Designing a nanobody against a Streptomyces DUF4913 protein

The target is a DUF4913 domain-containing protein from an unclassified Streptomyces, possibly just one domain of it: MEGSAYAHSLRQLTLWTHHVLLPVYGREVTSAAPWCARWWEHPEAVALLHGLWLAWGDLTGPGSTMTGPANWHRDYLYNVLDHLRAPQGPFAGCKPNTHRPKESPTVAAVDPFGPVPPPA

The starting nanobody, numbered sequentially along its chain, is: QVQLVESGGGLVQPGGSLRLSCAASGFTISNASTGWYRQAPGKQRELVARFITSLFKRYADSVKGRFTISGDNAKNTVYLQMNSLKPEDTAVYYCNAKPNSSGSPIYFDNYWGQGTQVTVSS

The predicted pose of the binder on its target:
Amino acid sequence: MEGSAYAHSLRQLTLWTHHVLLPVYGREVTSAAPWCARWWEHPEAVALLHGLWLAWGDLTGPGSTMTGPANWHRDYLYNVLDHLRAPQGPFAGCKPNTHRPKESPTVAAVDPFGPVPPPA
Amino acid sequence: QVQLVESGGGLVQPGGSLRLSCAASGFTISNASTGWYRQAPGKQRELVARFITSLFKRYADSVKGRFTISGDNAKNTVYLQMNSLKPEDTAVYYCNAKPNSSGSPIYFDNYWGQGTQVTVSS
């Protein structure tokens, strides 16, 4: 996702997260169940929330079945929130006013089948 | 103008493979959940495979392990790889997409392609 399509998607996701998700499903923030106020600075959180938002549209929007909202809660919402709010999850170490960036593992430049192709 | 154009259908023998393509225009597939449905004569349209992102995929029980849904954001195209095809897979296959295309974060559209025929027979 690049350029204006990325900016649009992130803007809409942010509006949905702040005005739909968190007001309804947000819970008290603790060290055992953390939440980062700057969640968009956690790439894993962005990926999980983006998928949750699209699933919400799929399961609660036009063309969904009457069981769609229940399936969204059971299959997507609780799984995503459990991952995000896990003590060792993407928000681990964040405080209410302090974002703590996470270090990623080193990625090898070599693969077992040959040199890595140049970026497209 | 949103369009979904399926291709890749045809006649194939049991045990064979086909790859269906759904080329999207008028929205980006990364901003939509997308999927494949099929309808055999005299039957209701049923889900085959659906994906929101590479993280969230769903398959009908009858196709698990044989079919794979994927997407190519650069080509704005969704694929259905169908392996180990059986006569009961014979149907018209439809692409579906639900893009967020309005200025509202809660509104998602619902679009269908025209379908592509898959026939599995000896």

Every structure and every effect on binding described here comes from computation, not experiment.

Q: Consider Ser30Thr + Ile106Val + Phe108Leu in the nanobody. Ser30 has a backbone hydrogen bond to target His50, Ile106 rests on target Trp56, and Phe108 covers target Trp53, Leu54, Trp56 and Gly57. Does this step raise, lower or preserve predicted binding?

A: It lowers it sharply, and no reliable pose emerges. Two CDR3 side chains shrink together, which may leave the target's tryptophan-rich patch poorly covered.

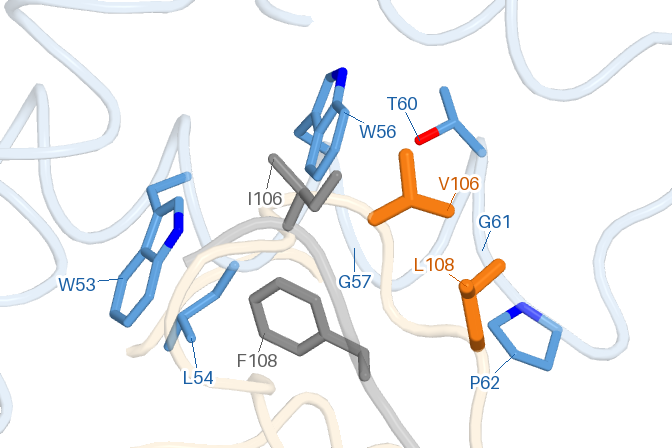
Phe108Leu and Ile106Val on the earlier pose near target Trp53 and Trp56, with old side chains gray, new ones orange and target residues blue. The close-ups each come from a single predicted structure, whose polar contacts are dashed; the text goes by what most predictions agree on, which may be fewer bonds.

Q: What's the predicted verdict on Ser33Phe + Thr53Asp + Phe56Leu? Ser33 hydrogen-bonds to target Asp58, Thr53 grazes target His50, Gly51 and Leu54, and Phe56 lies against target Gly51 and Tyr76.

A: Unfavorable: much weaker predicted binding, with no dependable placement. Phenylalanine cannot supply serine's hydrogen bond, and leucine lacks a flat ring to lay over glycine. Either loss could matter.

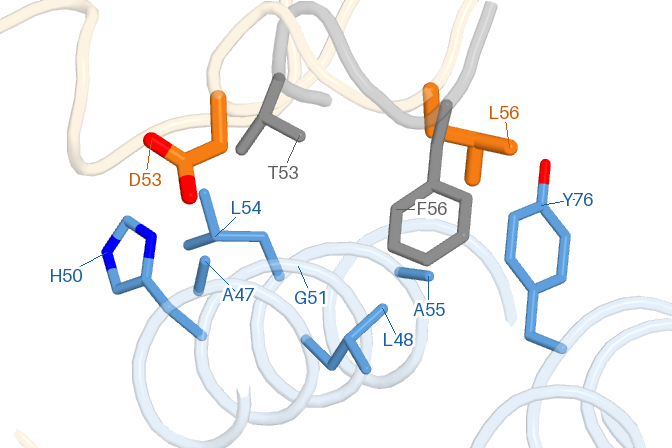
Phe56Leu and Thr53Asp on the earlier pose, near target Gly51, Leu54 and Tyr76.

Q: In which direction does Gly103Asp + Phe108Trp + Asp109Leu push predicted binding? Gly103 brushes target Gln12, Phe108 covers the target's tryptophan patch, and Asp109 has no lasting contact.

A: Steeply downward. The pose is uncertain, so contacts cannot identify the cause. One possibility is that CDR3 needs glycine's backbone freedom at 103.

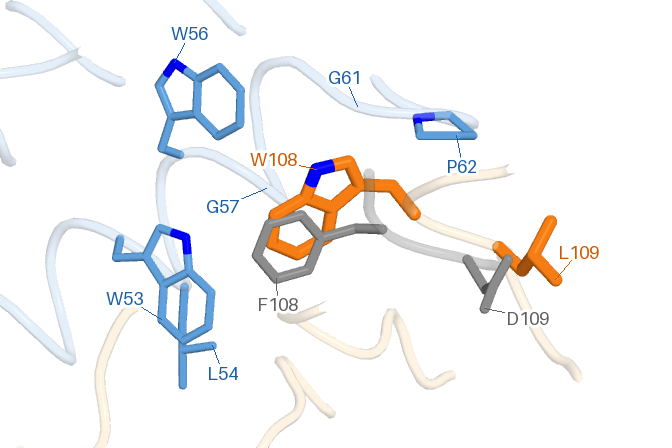
Phe108Trp and Asp109Leu on the earlier pose, near target Trp53, Trp56 and Pro62.

Q: Judge Asn31Arg + Arg50Lys + Arg58Ile. Asn31 hydrogen-bonds to target Ser9, Arg50 forms a salt bridge with target Asp58, and Arg58 skims target Leu59 and Tyr76. Does predicted binding drop?

A: Yes, it drops a long way, leaving no clear pose. Lysine keeps the charge at 50 but lacks arginine's reach and forked tip, so it may meet the aspartate less well. Arginine may also be too bulky at 31.

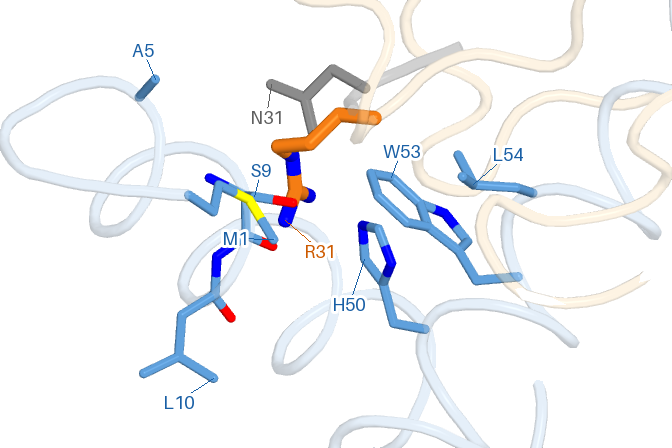
Asn31Arg on the earlier pose, near target Ala5, Ser9 and His50.

Q: What verdict would you expect for Ser30Asp + Ser54Pro + Asn110Asp? Ser30 bonds through its backbone to target His50, Ser54 makes no regular contact, and Asn110 leans on target Pro62.

A: Unfavorable; predicted binding goes down, though less steeply than in the preceding steps. The pose is unsettled. Two added negative charges may be costly to bury, and proline may distort CDR2.

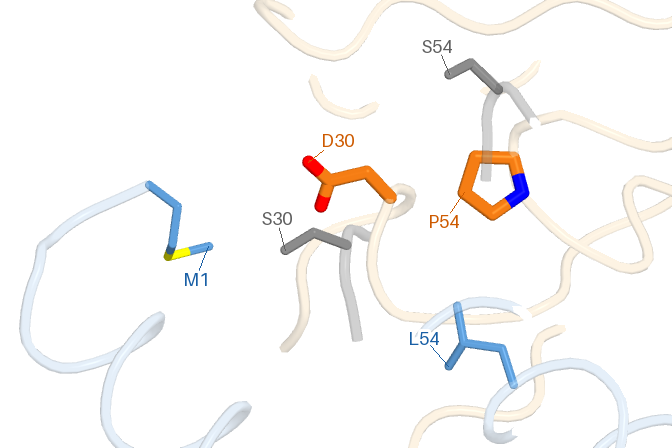
Ser30Asp and Ser54Pro, with target Met1 and Leu54.

Q: Consider Thr53Val + Asn100Tyr + Gly103Asn. Thr53 lies at the edge of target His50, Gly51 and Leu54, Asn100 presses on target Trp53, and Gly103 just reaches target Gln12. Does this raise, lower or preserve predicted binding?

A: It lowers it greatly, without a trustworthy pose. Tyrosine may crowd the space beside the tryptophan, and CDR3 again loses its glycine.

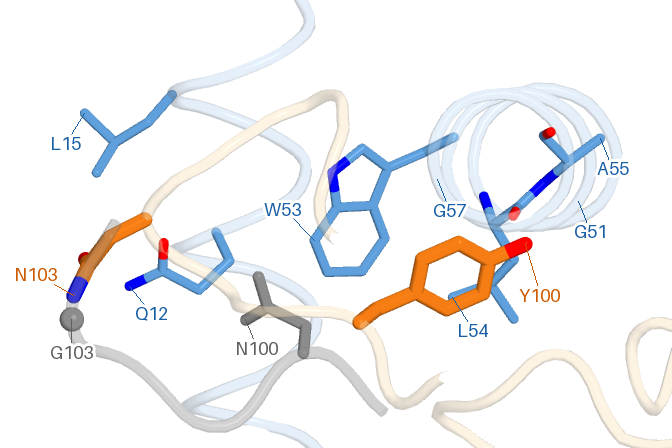
Asn100Tyr and Gly103Asn on the earlier pose, near target Gln12 and Trp53.

Q: What's the predicted verdict on Ser33His + Thr53Asp + Phe108Val? Ser33 bonds to target Asp58, Thr53 lightly meets the target around Gly51, and Phe108 spans target Trp53, Leu54, Trp56 and Gly57.

A: Unfavorable: far weaker computed binding and no settled placement. Valine is probably too short to span that patch. Histidine can donate a hydrogen bond, but needs much more room than serine.

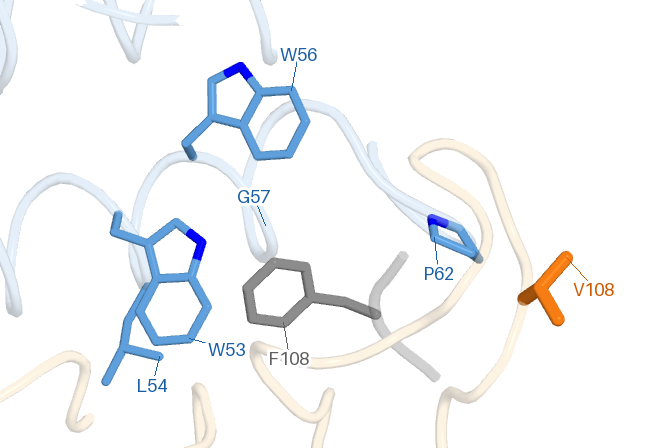
Phe108Val on the earlier pose, near target Trp53, Leu54 and Trp56.

Q: In which direction does Ser33Asn + Asn100Ala + Pro105Phe push predicted binding? Ser33 pairs with target Asp58 and Asn100 touches target Trp53. Pro105 nestles against target Gln12, Leu15 and Trp16, with a backbone hydrogen bond to target Trp53.

A: Downward, by a clear but not drastic margin, and the pose is doubtful. Proline both fills a niche and restrains the loop, a combination that phenylalanine probably cannot reproduce.

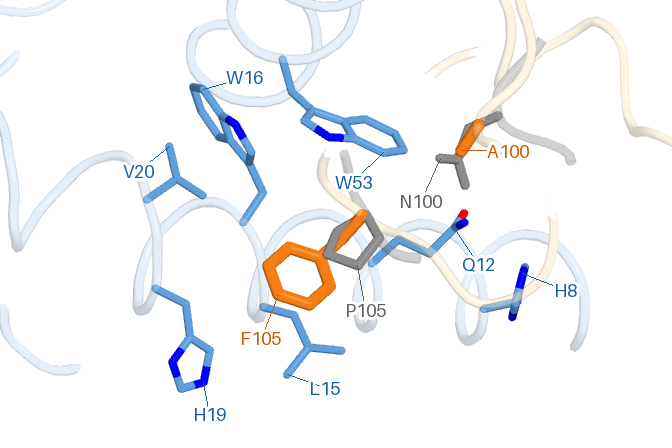
Pro105Phe and Asn100Ala, with target Gln12, Leu15, Trp16 and Trp53.

Q: Judge Ser33Thr + Thr53Val + Phe108Lys. Ser33 hydrogen-bonds to target Asp58, Thr53 sits at the margin near target Leu54, and Phe108 lies across the target's tryptophan patch. Does predicted binding drop?

A: Yes, it drops heavily, and no convincing complex forms. Threonine keeps the hydroxyl at 33, so the stronger suspect is lysine, which puts a charge against a largely nonpolar surface. The starting nanobody is still the best design so far.

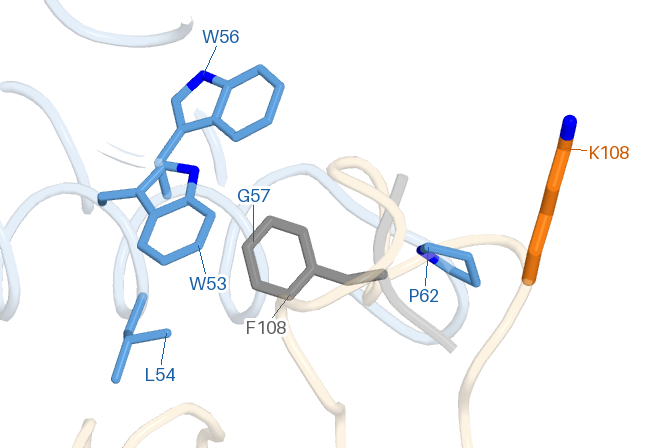
Phe108Lys on the earlier pose, near target Trp53, Leu54 and Trp56.

Q: What verdict would you expect for Ser30Phe + Ile106Thr + Phe108Trp? Ser30 has its backbone bond to target His50, Ile106 touches target Trp56, and Phe108 covers target Trp53, Leu54, Trp56 and Gly57.

A: Favorable; predicted binding goes up a great deal, and all three replacements carry forward. Phe30 keeps the backbone bond and now packs against target Ala5, Tyr6, Ser9 and His50. Thr106 and Trp108 retain their predecessors' partners, while binder Lys98 loses its salt bridge to target Asp58.

The new ring at 30 and the broader ring at 108 plausibly bury more surface, though their shares cannot be separated. Trp108 also appeared in the third step, so that loss probably owed more to its companions.

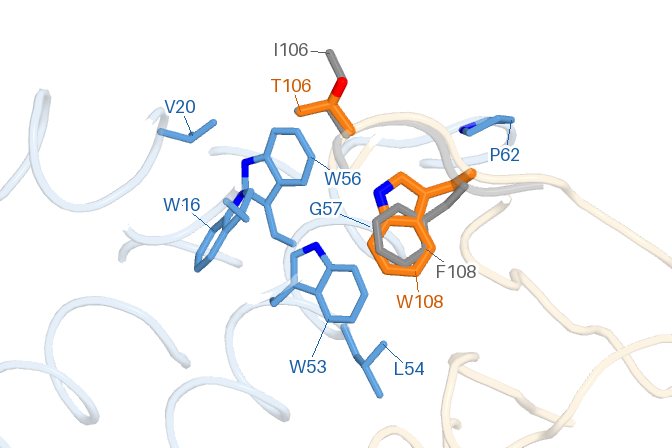
Phe108Trp and Ile106Thr, with target Trp53, Leu54, Trp56 and Gly57.

Q: Consider Pro99Val + Ser102Pro + Gly103Asp on this new design. Pro99 has no stable contact, while Ser102 and Gly103 brush target His8 and Gln12, respectively. Does this raise, lower or preserve predicted binding?

A: It lowers it severely, and the pose becomes unreliable. Such faint contacts explain little, so loop shape is a likelier cause. This is the third losing variant to give up Gly103.

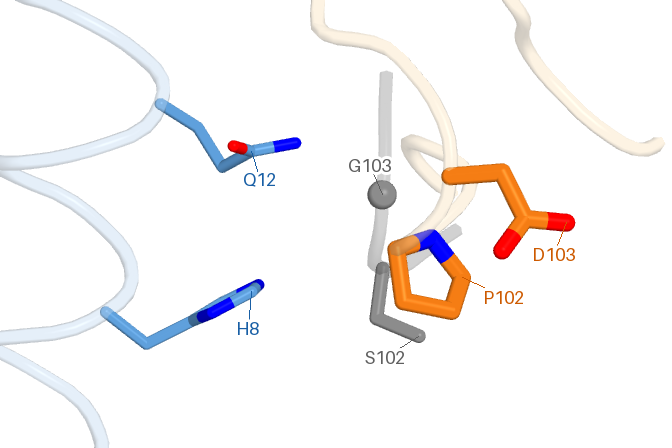
Ser102Pro and Gly103Asp, with target His8 and Gln12.

Q: What's the predicted verdict on Phe56Tyr + Ser104Asp + Pro105Leu? Phe56 sits against target Gly51, Tyr76 and Val80, and Ser104 grazes target Gln12. Pro105 fits against target Gln12, Leu15 and Trp16 and bonds through its backbone to target Trp53.

A: Unfavorable: much weaker modelled binding, with the placement in doubt. Leucine is hydrophobic but lacks proline's restraint on the backbone. Tyrosine's hydroxyl may also find no partner near the target's valine.

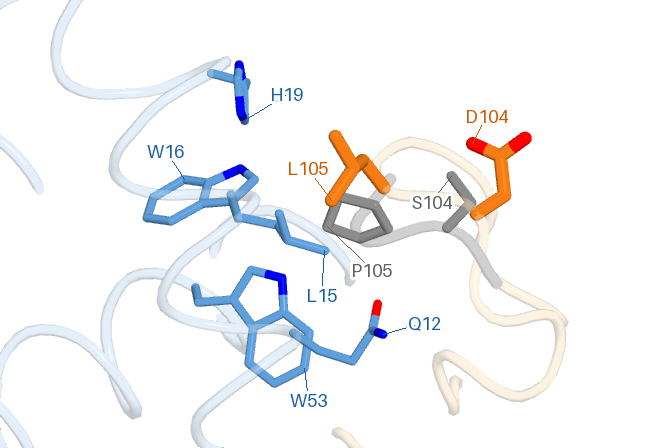
Pro105Leu and Ser104Asp, with target Gln12, Leu15, Trp16 and Trp53.

Q: In which direction does Asn31Gln + Arg58Tyr + Trp108Gln push predicted binding? Asn31 now rests on target His8, Arg58 skims target Leu59 and Tyr76, and Trp108 covers target Trp53, Leu54, Trp56 and Gly57.

A: Far downward, with no credible pose. Glutamine offers a polar amide in place of a broad ring, and probably covers the patch poorly. Every non-aromatic residue tried at 108 has been part of a large predicted loss.

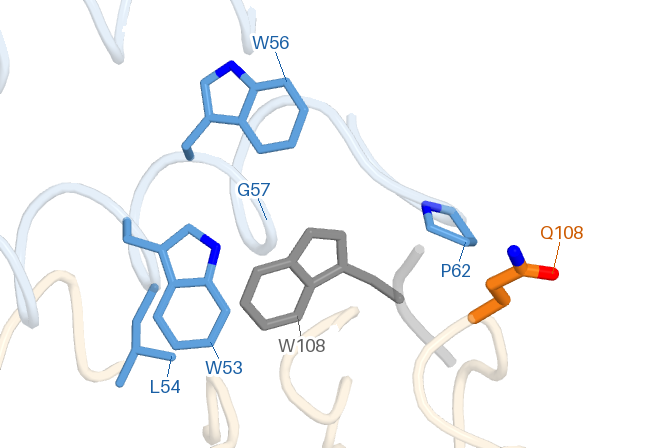
Trp108Gln on the earlier pose, near target Trp53, Leu54 and Trp56.

Q: Judge Pro99Val + Ser102Pro + Asn110Val. Pro99 makes no persistent contact, Ser102 just reaches target His8, and Asn110 leans on target Pro62. Does predicted binding drop?

A: No, it climbs clearly, and all three replacements join the best design so far. Val99 still has no steady partner, Pro102 brushes target His8 and Gln12, and Val110 stays on target Pro62. Elsewhere, binder Arg58 settles against target Tyr76, and both Asn100 and the backbone of Ser104 gain hydrogen bonds to target Gln12.

Valine may suit the proline's nonpolar ring, and the new bonds suggest a better-seated CDR3. The replacements at 99 and 102 also appeared in the eleventh step, which casts suspicion on Gly103Asp there, although the variants differ at 110 too.

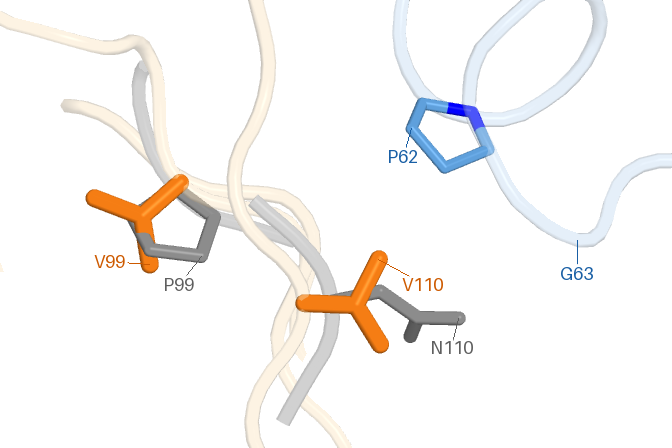
Asn110Val and Pro99Val, with target Pro62 and Gly63.

Q: What verdict would you expect for Ser33Asn + Ser101Thr + Thr106Gly? Ser33 hydrogen-bonds to target Asp58, the backbone of Ser101 bonds to target Gln12, and Thr106 rests on target Trp56.

A: Unfavorable; predicted binding goes down sharply, and the pose is unresolved. Glycine leaves no side chain to meet the tryptophan and may loosen the loop. Asparagine may also be too large for the site at 33.

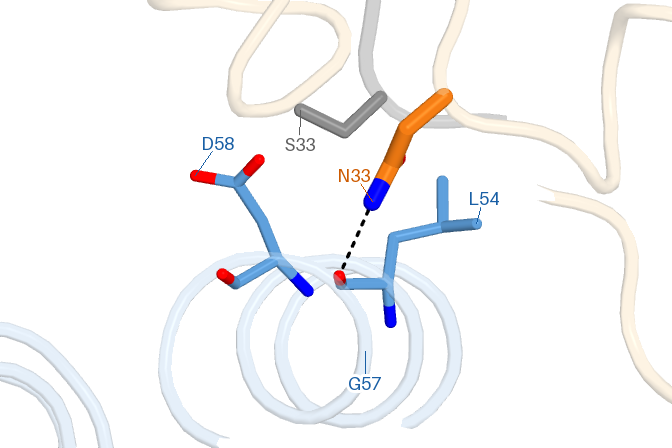
Ser33Asn, with target Leu54, Gly57 and Asp58.

Q: Consider Phe27Ile + Phe30Ile + Arg50Asn. Phe27 has no regular target contact. Phe30 lies against target Tyr6, Ser9 and His50, with a backbone bond to the histidine, and Arg50 forms a salt bridge with target Asp58. Does this raise, lower or preserve predicted binding?

A: It lowers it greatly, with no firm placement. Neutral asparagine cannot form the salt bridge, and isoleucine may match the target's rings less well than phenylalanine. Phe27 may also support CDR1 from within.

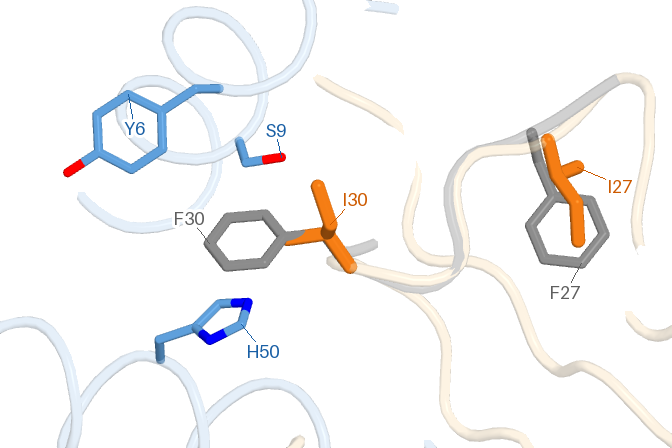
Phe30Ile and Phe27Ile on the earlier pose, near target Tyr6, Ser9 and His50.

Q: What's the predicted verdict on Lys98Pro + Ser101Thr + Ser104Asn? Lys98 lies against target Asp58 and hydrogen-bonds to the backbone of target Asp58 and Pro62. Ser101 and Ser104 both bond through their backbones to target Gln12.

A: Unfavorable: far weaker predicted binding, without a dependable pose. Proline has no amino tip to reach those backbone oxygens, and it may bend the base of CDR3.

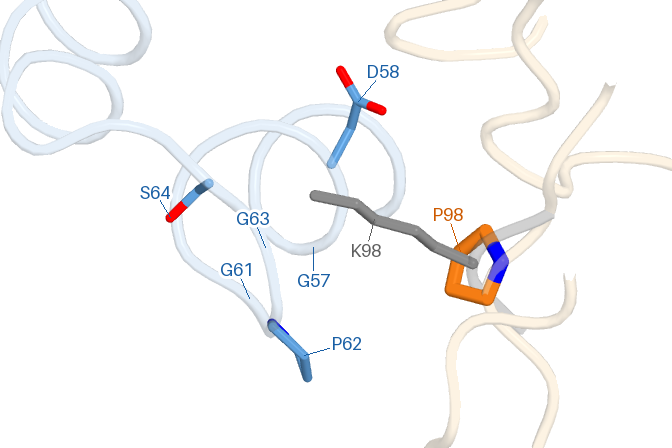
Lys98Pro on the earlier pose, near target Asp58, Gly61 and Pro62.

Q: In which direction does Ile52Tyr + Phe56Ser + Lys98Leu push predicted binding? Ile52 touches target Leu54 and Ala55, Phe56 meets target Gly51, Tyr76 and Val80, and Lys98 bonds to the backbone of target Asp58 and Pro62.

A: Steeply downward, and the pose is uncertain. Tyrosine may overfill one hydrophobic site while serine underfills the next, and leucine cannot make lysine's side-chain hydrogen bonds.

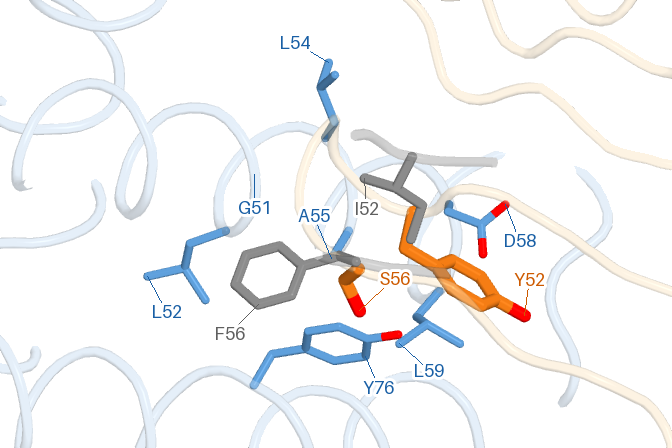
Ile52Tyr and Phe56Ser on the earlier pose, near target Gly51, Leu54, Ala55 and Tyr76.

The best design overall comes from the fourteenth step and carries Ser30Phe + Pro99Val + Ser102Pro + Ile106Thr + Phe108Trp + Asn110Val. It is predicted to bind far better than the start, with moderate confidence in the modelled interface.

Its sequence is: QVQLVESGGGLVQPGGSLRLSCAASGFTIFNASTGWYRQAPGKQRELVARFITSLFKRYADSVKGRFTISGDNAKNTVYLQMNSLKPEDTAVYYCNAKVNSPGSPTYWDVYWGQGTQVTVSS

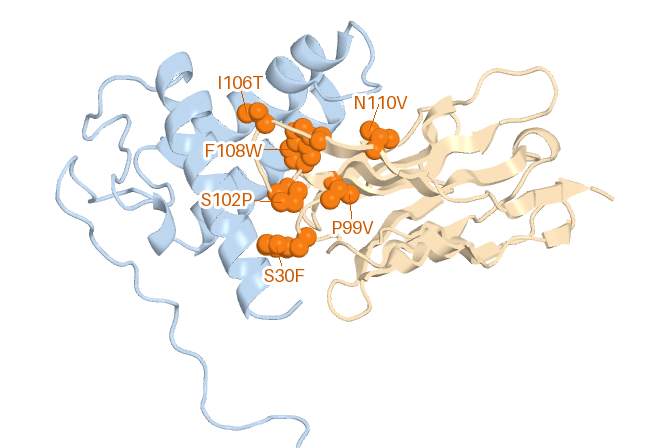
The whole final complex, with the target pale blue, the binder pale orange and the side chains that differ from the start as orange spheres.

What does this target want from a binder? Since replacements always came in threes, preferences at single positions remain inferences. The predictions favor aromatic rings at three binder sites: Trp108 over target Trp53, Leu54, Trp56 and Gly57; Phe30 against target Tyr6, Ser9 and His50; and Phe56 against target Gly51, Tyr76 and Val80. Smaller side chains complete the packing, with Ile52 on target Leu54 and Ala55, Pro105 by target Leu15 and Trp16, Thr106 on target Trp56, and Val110 on target Pro62.

Around target Asp58, the predictions favor a small hydrogen-bond donor, Ser33, together with positive side chains: Arg50 and Arg58 form salt bridges in the final model, and Lys98 reaches the target's backbone. They also favor a CDR3 that keeps Gly103 and presents Asn100 and the backbones of Ser101 and Ser104 to target Gln12.

They argue against giving up the aromatic rings, enlarging Ser33, or replacing Arg50, Lys98, Gly103 or Pro105. Every variant that introduced an aspartate also lost predicted binding, although none did so with that replacement alone.